Nanobody mutants against a PaaI family thioesterase

The target is a PaaI family thioesterase from Zeimonas: MHLGALWRDLGPGRSELVLDQQPHHSNSLEMAHGGVVMTLLDVAMARAGSTLAEPERGERSVLITIEMKTTFMAPATGKIRAEGRVLRRTSSMAFCEADLFDGHGHLSARASGTFRYLKQRRQ

The starting nanobody binder, numbered sequentially along its chain: QVQLVESGGGLVQAGGSLRLSCTASGRTSSIYNYAWFRQAPGKEREFLATVYALIDHTYYMDSVKGRFTISRDKGKNTVYLQMDSLKPEDTAVYYCTAIRLSRGLSIYWGQGTQVTVSS

Predicted starting complex, target first:
């Protein structure tokens, strides 16, 4: 199964990821499963952190997940939207949160996480 | 584009252990994470654990935390689920999944492997 995803930066330290499930007569089997929800939240937080990457400090636009916690509140259906935000940045880390909304605008899941900025390889 | 094949299921006594394997083939370099799910008779599919493809970061649902361990062998494109201290409640079909992230998100499922835990 393939789902379309669109990425958007909402300004410094904020991101949006929209996943539109393709028009199948989908049921709970094609709804966002826990692994998909977790992936969307993870990516949303990482991209929020990426908007604050500083190339002049040798930082890449790619972060890695150090840890995250996901709270699953309700099944997610339809056009799923995840919003990521950086709560605080240290010298090498970003502390982020993300919320996932279903196609009816209801909060379906939430995550928090810690991310590390990667450095460019020294050549 | 990605094919997943599970193995290692079977019958085991309560308190025993089993190791499930999931071998991925096809366009595996674009995979973001792997996960294990299970579905017991008459129940909804349950997410258990995930491991990130780029780094060996893992996440577990509370129901299996401390008893199940997900891991990878990158050289063999294989994901494992080590299941210890098995209980009759763990009886289910276990599924491997892979998520590929590009412009869209693709979900791939294995055929499943039956695990039966007897009293």
């Amino acid at each position: 199964m393939h789902l379309g995803a669109l990425w958007r930066d909402l300004g410094p330290g904020r991101s949006e990821l929209v996943l539109d499930q393709q028009p199948h007569h989908s049921n709970s089997l094609e709804m966002a499963h826990g692994g998909v929800v977790m992936t969307l939240l993870d990516v949303a937080m990482a991209r929020a952190g990426s908007t604050l990457a500083e190339p002049e400090r040798g930082e890449r636009s790619v972060l890695i997940t150090i840890e995250m916690k996901t709270t699953f509140m309700a099944p997610a259906t339809g056009k799923i939207r995840a919003e990521g935000r950086v709560l605080r940045r240290t010298s090498s880390m970003a502390f982020c949160e993300a919320d996932l909304f279903d196609g009816h605008g209801h909060l379906s899941a939430r995550a928090s996480g810690t991310f590390r900025y990667l450095k460019q390889r020294r050549q | 584009q990605v094919q997943l094949v599970e193995s290692g299921g079977g019958l085991v006594q309560a308190g025993g252990s089993l190791r499930l394997s999931c071998t991925a083939s096809g366009r595996t370099s674009s995979i973001y994470n792997y996960a294990w799910f299970r579905q017991a008779p008459g129940k909804e599919r349950e997410f258990l654990a995930t491991v990130y493809a780029l780094i060996d970061h893992t996440y577990y649902m509370d129901s299996v935390k401390g008893r199940f361990t997900i891991s990878r062998d990158k050289g063999k494109n294989t994901v494992y689920l080590q299941m210890d201290s098995l209980k009759p409640e763990d009886t289910a079909v276990y599924y491997c999944t892979a998520i590929r992230l590009s412009r869209g998100l693709s979900i791939y499922w294995g055929q499943g492997t039956q695990v039966t835990v007897s009293s």

All structures here are computed, so every effect on binding is a prediction rather than a measurement.

1. Briefly: what do the binder changes Ile55Val, Gly104Gln and Ile107Gly do to binding? Prediction: They impair it. In the parent sequence, Ile55 in CDR2 rests on target Ile64, while Ile107 in CDR3 pairs backbones with target Met1 and packs against Met1 and Val36. The mutant has no reliable modelled placement. Trimming both isoleucines may remove useful nonpolar surface, though the larger side chain at 104 could also contribute.

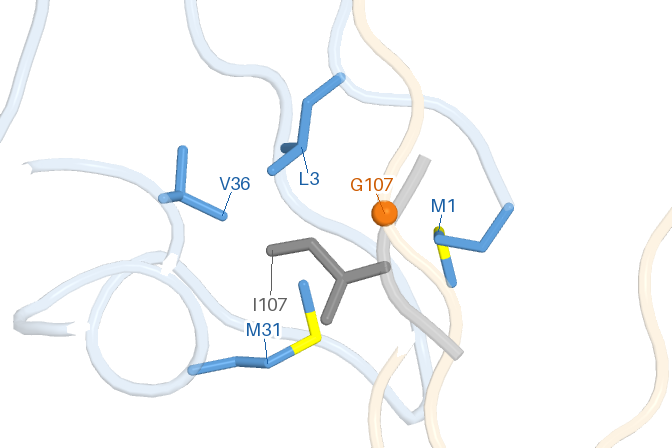
Ile107Gly beside target Met1, Leu3 and Val36, with the old side chain gray, the new one orange and target residues blue. Each close-up shows one of several predicted models, with close polar atoms joined by dashes; the description keeps to bonds found in a majority of the models.

2. True or false: the Ser102Val, Arg103Leu, Ile107Ser mutant binds less tightly than the parent sequence. Prediction: True, far less tightly. Ser102 and Arg103 in CDR3 only graze the target near Trp7, and the mutant cannot be positioned with confidence. Losing Ile107 again is a plausible cause, since a small, polar serine would cover target Met1 and Val36 poorly.

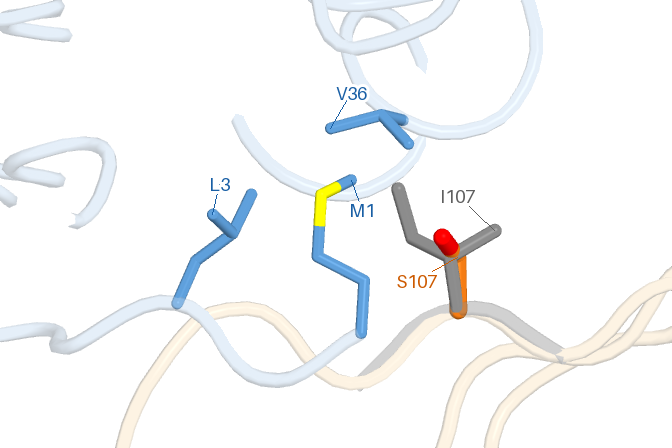
Ile107Ser, overlaid on the parent's pose, near target Met1, Leu3 and Val36.

3. Would Tyr52Lys, Tyr59Trp and Leu105Ile compromise the binder's hold? Prediction: Unlikely; the hold probably stays about the same. In CDR2, Lys52 replaces tyrosine's hydrogen bond to target Asp42 with a salt bridge, and Trp59 adds target Phe72 to its Met38 contact. Ile105 in CDR3 keeps the backbone bond to target Leu3 and the packing on Leu40. These similar interactions bring no net gain, and the parent sequence stays.

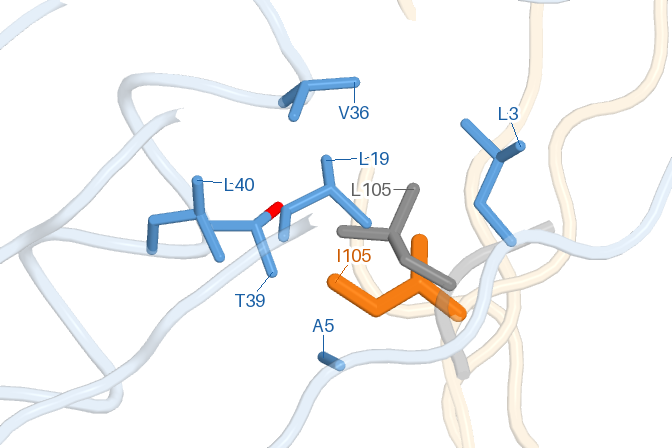
Leu105Ile among target Leu3, Ala5, Val36 and Leu40.

4. What binding outcome is expected from Tyr32Gln, Gly104Ala and Ser106Asp? Prediction: Likely improved over the parent sequence. Gln32 in CDR1 still touches target Thr39 but gives up tyrosine's contacts with Asp42 and Val43. Ala104 now packs against target His2, and Asp106 keeps serine's hydrogen bond to it. Binder Asn33 also gains a bond to the backbone of target Gly35. A better fit around His2 may help, but no change is isolated. All three are carried forward.

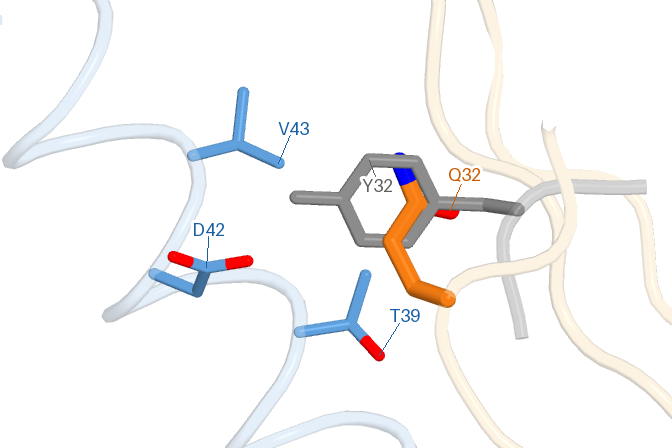
Tyr32Gln next to target Thr39, Asp42 and Val43.

5. Briefly: how do Thr50Ser, Asp106Tyr and Ile107Asp affect binding? Prediction: They impair it greatly. No dependable pose emerges. In the parent sequence, Thr50 in CDR2 lies against target Gly35 and Met38, Asp106 bonds to target His2, and Ile107 covers target Met1. Placing a charge against that nonpolar methionine is probably costly, and bulky Tyr106 may not reproduce the bond to His2.

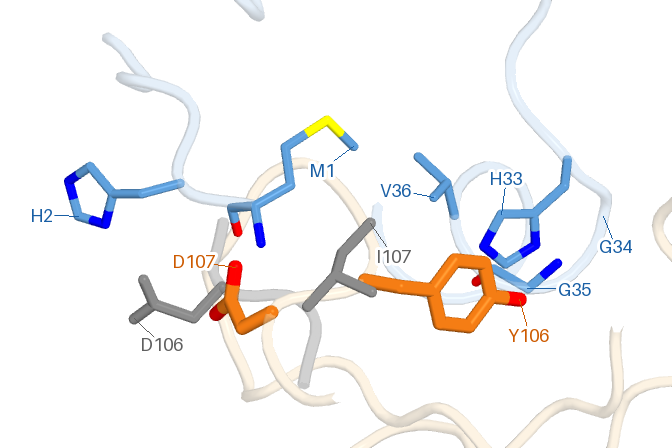
Ile107Asp and Asp106Tyr, overlaid on the parent's pose, near target Met1, His2 and Val36.

6. True or false: His57Leu, Leu105Gln and Asp106Ile together weaken binding. Prediction: True, and by a wide margin. The mutant's placement is uncertain, and each change reverses the character of a contact. Leucine cannot make the side-chain hydrogen bond from His57 in CDR2 to target Thr70, nor isoleucine the one from Asp106 to target His2. Glutamine brings a polar amide to where Leu105 nestles among target Leu3, Leu19 and Val36.

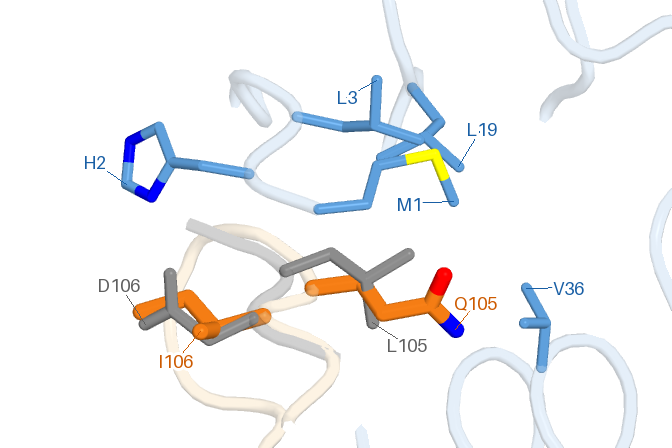
Leu105Gln and Asp106Ile, overlaid on the parent's pose, near target His2, Leu3, Leu19 and Val36.

7. Would Asn33Ala and Arg103Tyr loosen the binder's grip? Prediction: Yes, they likely would. Ala33 in CDR1 still touches target Gly35 but loses asparagine's hydrogen bonds to the Gly35 backbone and to Thr39. Binder His57 and Leu101 also lose contact with target Met68 and Leu40, respectively. Tyr103 gains a backbone bond to target Ala5, which apparently does not make up for these losses.

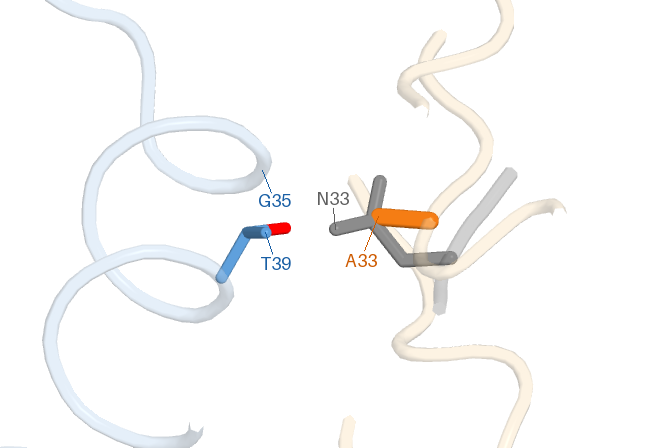
Asn33Ala beside target Gly35 and Thr39.

8. How are Tyr52Arg, Tyr59His and Arg103Asp expected to compare with the parent sequence? Prediction: Binding is likely improved. Arg52 forms a salt bridge with target Asp42, hydrogen-bonds to Thr39 and lies along Met38 and Met68. His59 keeps the contact with target Phe72, and Asp103 gains a backbone bond to target Ala5. Arginine's long chain and charged tip seem well suited here, although the Lys52 mutant suggests that a salt bridge need not bring a gain. All three changes join the parent sequence.

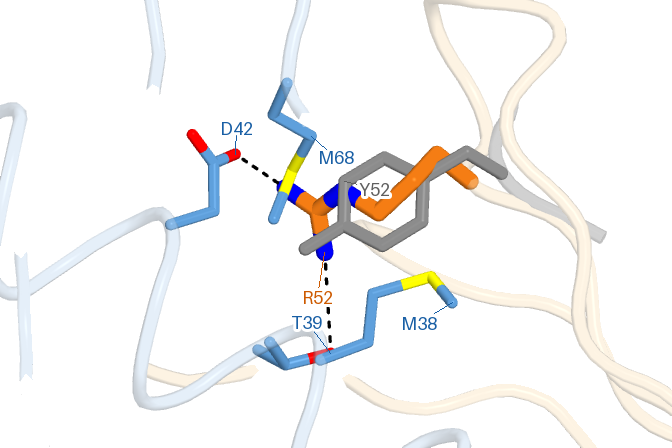
Tyr52Arg with target Met38, Thr39, Asp42 and Met68.

9. Briefly: what is the effect of Ala35Asn, Ile55Gln and Leu105Val on binding? Prediction: They impair it severely. The model offers no trustworthy arrangement. Ala35 in CDR1 only brushes target His33, so asparagine might crowd that spot. Gln55 makes a contact with target Thr65, Glu67 and Met68 more polar, and Val105 may be too short to reach target Leu19 and Val36 as leucine does.

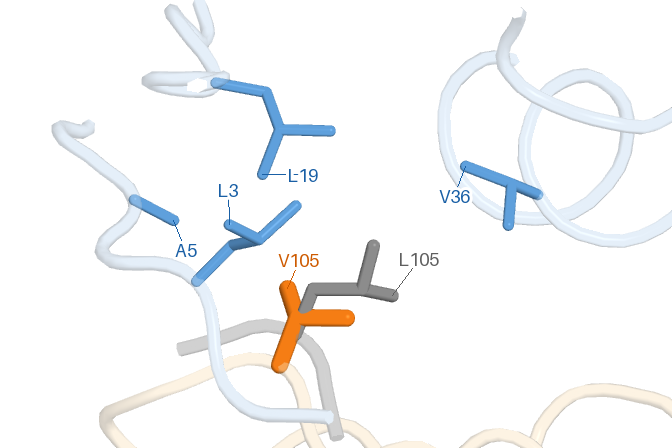
Leu105Val, overlaid on the parent's pose, near target Leu3, Leu19 and Val36.

10. True or false: the Arg52Asp, Ser102Asn mutant is a weaker binder than the parent sequence. Prediction: True, much weaker. Aspartate would put a negative charge where Arg52 pairs with target Asp42, probably turning attraction into repulsion. Ser102 bonds to target Trp7 through its backbone, which a larger side chain might disturb. Without a credible pose, both explanations remain inferences.

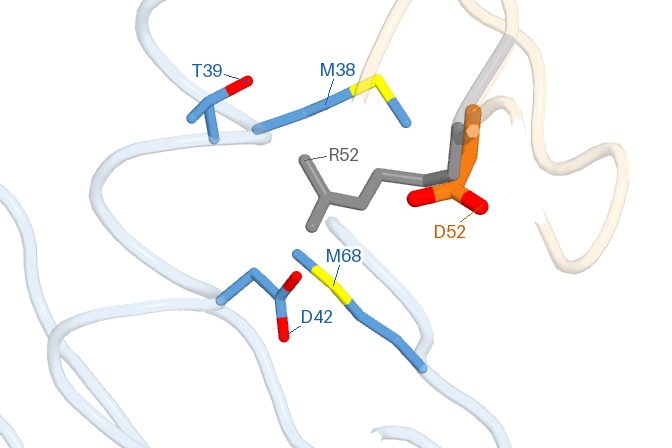
Arg52Asp near target Met38, Thr39 and Asp42.

11. Would Arg52Ile and Asp106Pro undermine the hold on the target? Prediction: Yes, probably to a large degree. Ile52 retains only packing on target Met38, losing the Asp42 salt bridge and the Thr39 hydrogen bond. Pro106 touches target His2 but no longer bonds to it. Binder Gln32 picks up a hydrogen bond to target Asp42, yet both changed positions appear to need their polar groups.

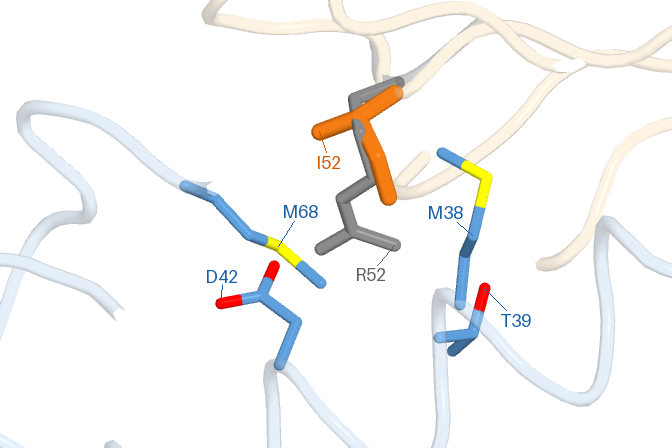
Arg52Ile near target Met38, Thr39, Asp42 and Met68.

12. What is the expected result of the CDR3 changes Ile99Leu, Leu101Gln and Leu105Phe? Prediction: Binding is likely impaired relative to the parent sequence. Leu101 sits among target Trp7, Leu17, Leu40 and Val43, whereas glutamine hardly engages this nonpolar patch. Phe105 trades target Leu19 and Val36 for contacts including Trp7 and Leu40, and Leu99 loses target His33 and Gly35. The backbone bonds from binder residues 102 and 103 disappear too, suggesting a less well seated loop.

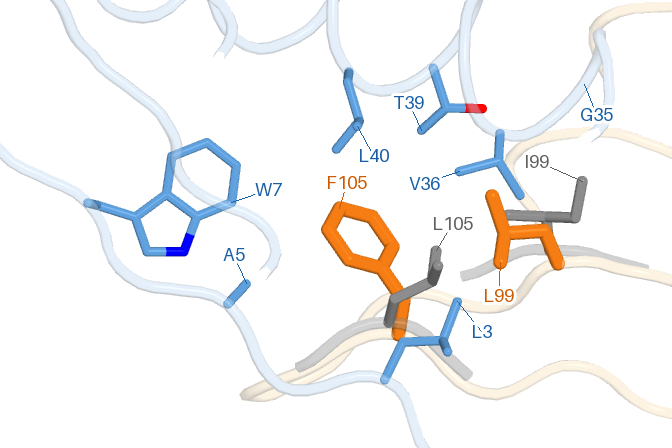
Leu105Phe and Ile99Leu among target Leu3, Trp7, Val36 and Leu40.

13. Briefly: what happens to binding with Asn33Arg, Thr50Val and Ser102Leu? Prediction: It is greatly impaired. No convincing complex is modelled. Asn33 and Thr50 both lie against target Gly35, where a helix comes close to the binder, so a long arginine may not fit. Val50 removes a hydroxyl, and Leu102 adds bulk beside target Trp7. Their separate effects are unknown.

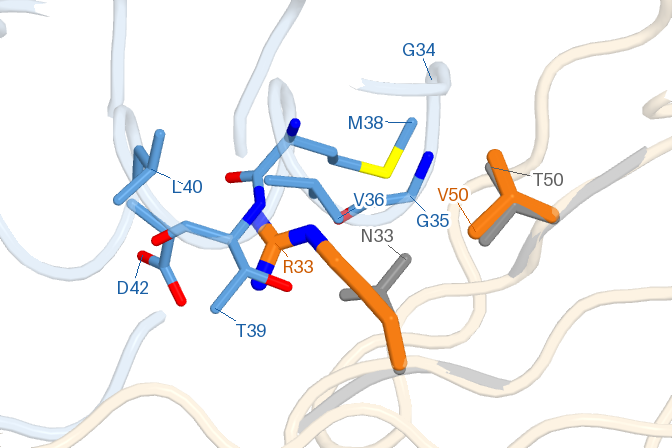
Asn33Arg and Thr50Val, overlaid on the parent's pose, near target Gly35, Met38 and Thr39.

14. True or false: Leu101Phe with Leu105Asp lowers affinity. Prediction: True, it falls sharply. Both leucines occupy nonpolar surroundings, and the mutant finds no well-defined position. Asp105 would bury a charge among target Leu3, Leu19 and Val36, while Phe101 may be too large for the space between target Trp7, Leu40 and Val43.

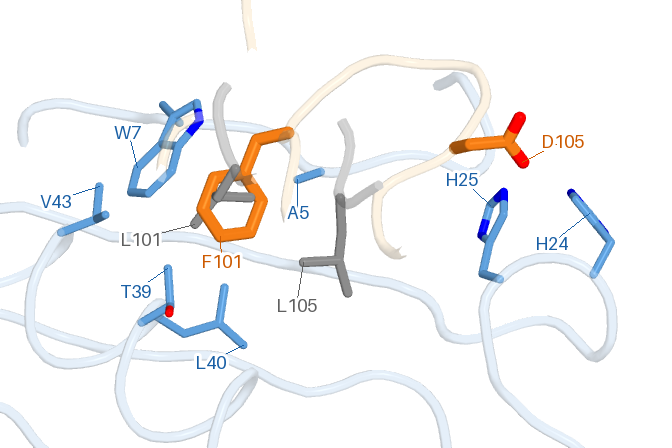
Leu101Phe and Leu105Asp near target Ala5, Trp7, Leu40 and Val43.

15. Would Gln32Asp, Ile55Val and Leu101Gly compromise binding? Prediction: Yes, likely by a lot. Glycine removes the whole side chain that fills the patch beside target Trp7, and Val55 shortens a contact with the target strand around Glu67. Asp32, by target Thr39, could also be repelled by nearby Asp42. The pose is too uncertain to tell these effects apart.

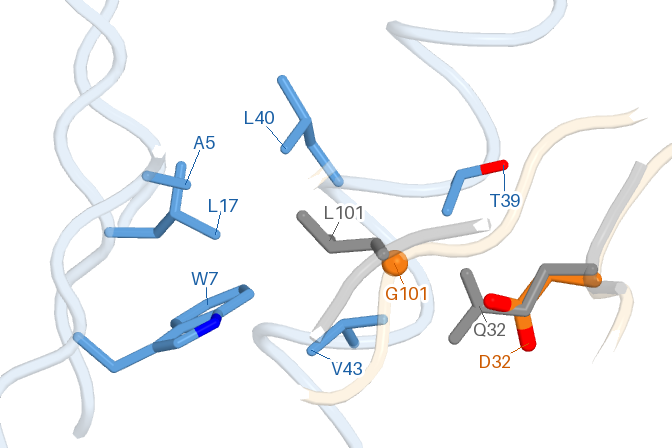
Leu101Gly and Gln32Asp near target Trp7, Thr39, Leu40 and Val43.

16. What should Thr58Ser and Ile99Met do relative to the parent sequence? Prediction: Binding is likely improved. Residue 58 in CDR2 barely reaches target Met38 in either form. Met99 keeps target Gly35 and Val36 but loses His33 and Thr39. Binder Thr50 and Arg52 gain packing on target Gly34 and Thr39, respectively, while Asn33 loses its hydrogen bond to Thr39. Flexible methionine may let its neighbours settle, but the contacts do not clearly explain the gain. Both changes are kept.

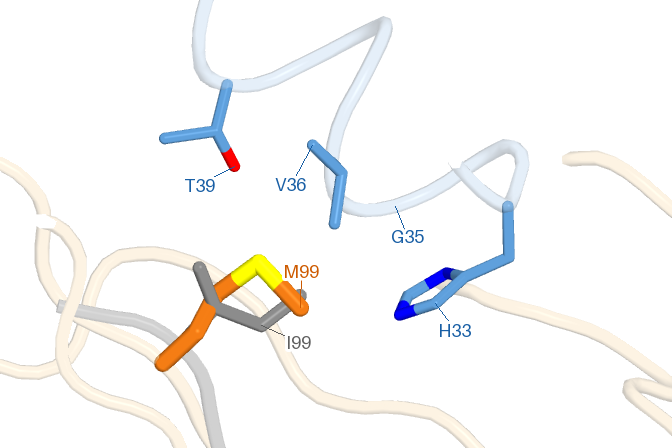
Ile99Met beside target His33, Gly35, Val36 and Thr39.

17. Briefly: how does binding respond to Asn33Asp, Ile55Met and Ile107Leu? Prediction: It is impaired. Asp33 still touches target Gly35, and Leu107 keeps its contacts with target Met1 while adding Leu29. Met55, however, retains only target Thr65, losing Glu67 and Met68. Binder Arg52 and Leu101 also lose packing on target Asp42 and Leu40, respectively. This thinner packing may explain the decline, and the parent sequence stays.

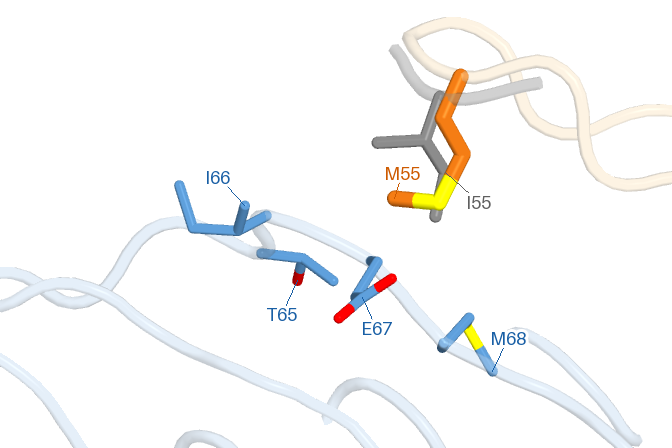
Ile55Met along target Thr65, Ile66, Glu67 and Met68.

The best design overall is mutant 16, which carries Tyr32Gln, Tyr52Arg, Thr58Ser, Tyr59His, Ile99Met, Arg103Asp, Gly104Ala and Ser106Asp. It is predicted to bind far better than the starting nanobody, with moderate confidence in its modelled interface.

Its sequence is: QVQLVESGGGLVQAGGSLRLSCTASGRTSSIQNYAWFRQAPGKEREFLATVRALIDHSHYMDSVKGRFTISRDKGKNTVYLQMDSLKPEDTAVYYCTAMRLSDALDIYWGQGTQVTVSS

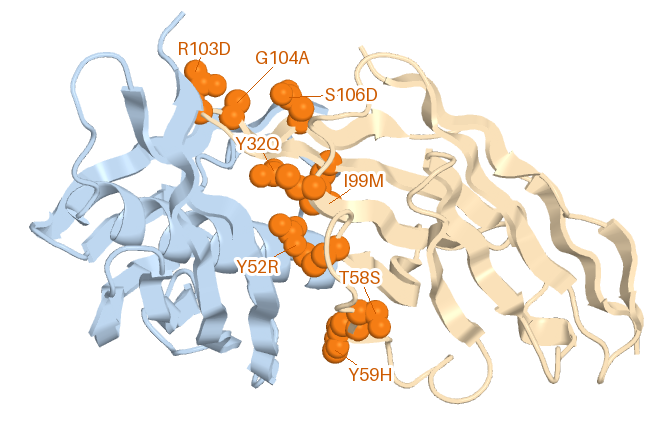
The final complex, with the target pale blue, the binder pale orange and side chains that differ from the start as orange spheres.

What does this target want from a binder? The predictions favor a CDR3 that runs along the target's first strand, with binder residues 103, 105 and 107 pairing backbones with target Ala5, Leu3 and Met1. They favor medium-sized aliphatic side chains there: Leu101 against target Trp7, Leu40 and Val43, leucine or perhaps isoleucine at 105 by target Leu3, and Ile107 on target Met1. Binder Met99 suits target Gly35 and Val36, and position 106 appears to need a small hydrogen-bonding partner for target His2, such as aspartate.

In CDR2, the models favor a long side chain at 52 that can bond to target Asp42, with arginine in the best design. Binder Ile55 and His57 cover the target strand from Thr65 to Thr70, and an aromatic ring at 59 meets target Phe72. Compact Asn33 and Thr50 fit against target Gly35, while framework Phe37 and Phe47 rest on target His33.

The predictions disfavor acidic or purely nonpolar residues at binder position 52, nonpolar or bulky ones at 106, and larger ones at 102. They also argue against polar, shortened or aromatic replacements at 101 and 105, and against giving up isoleucine at 55 or 107. Because every mutant combines several changes, each single-position preference remains an inference.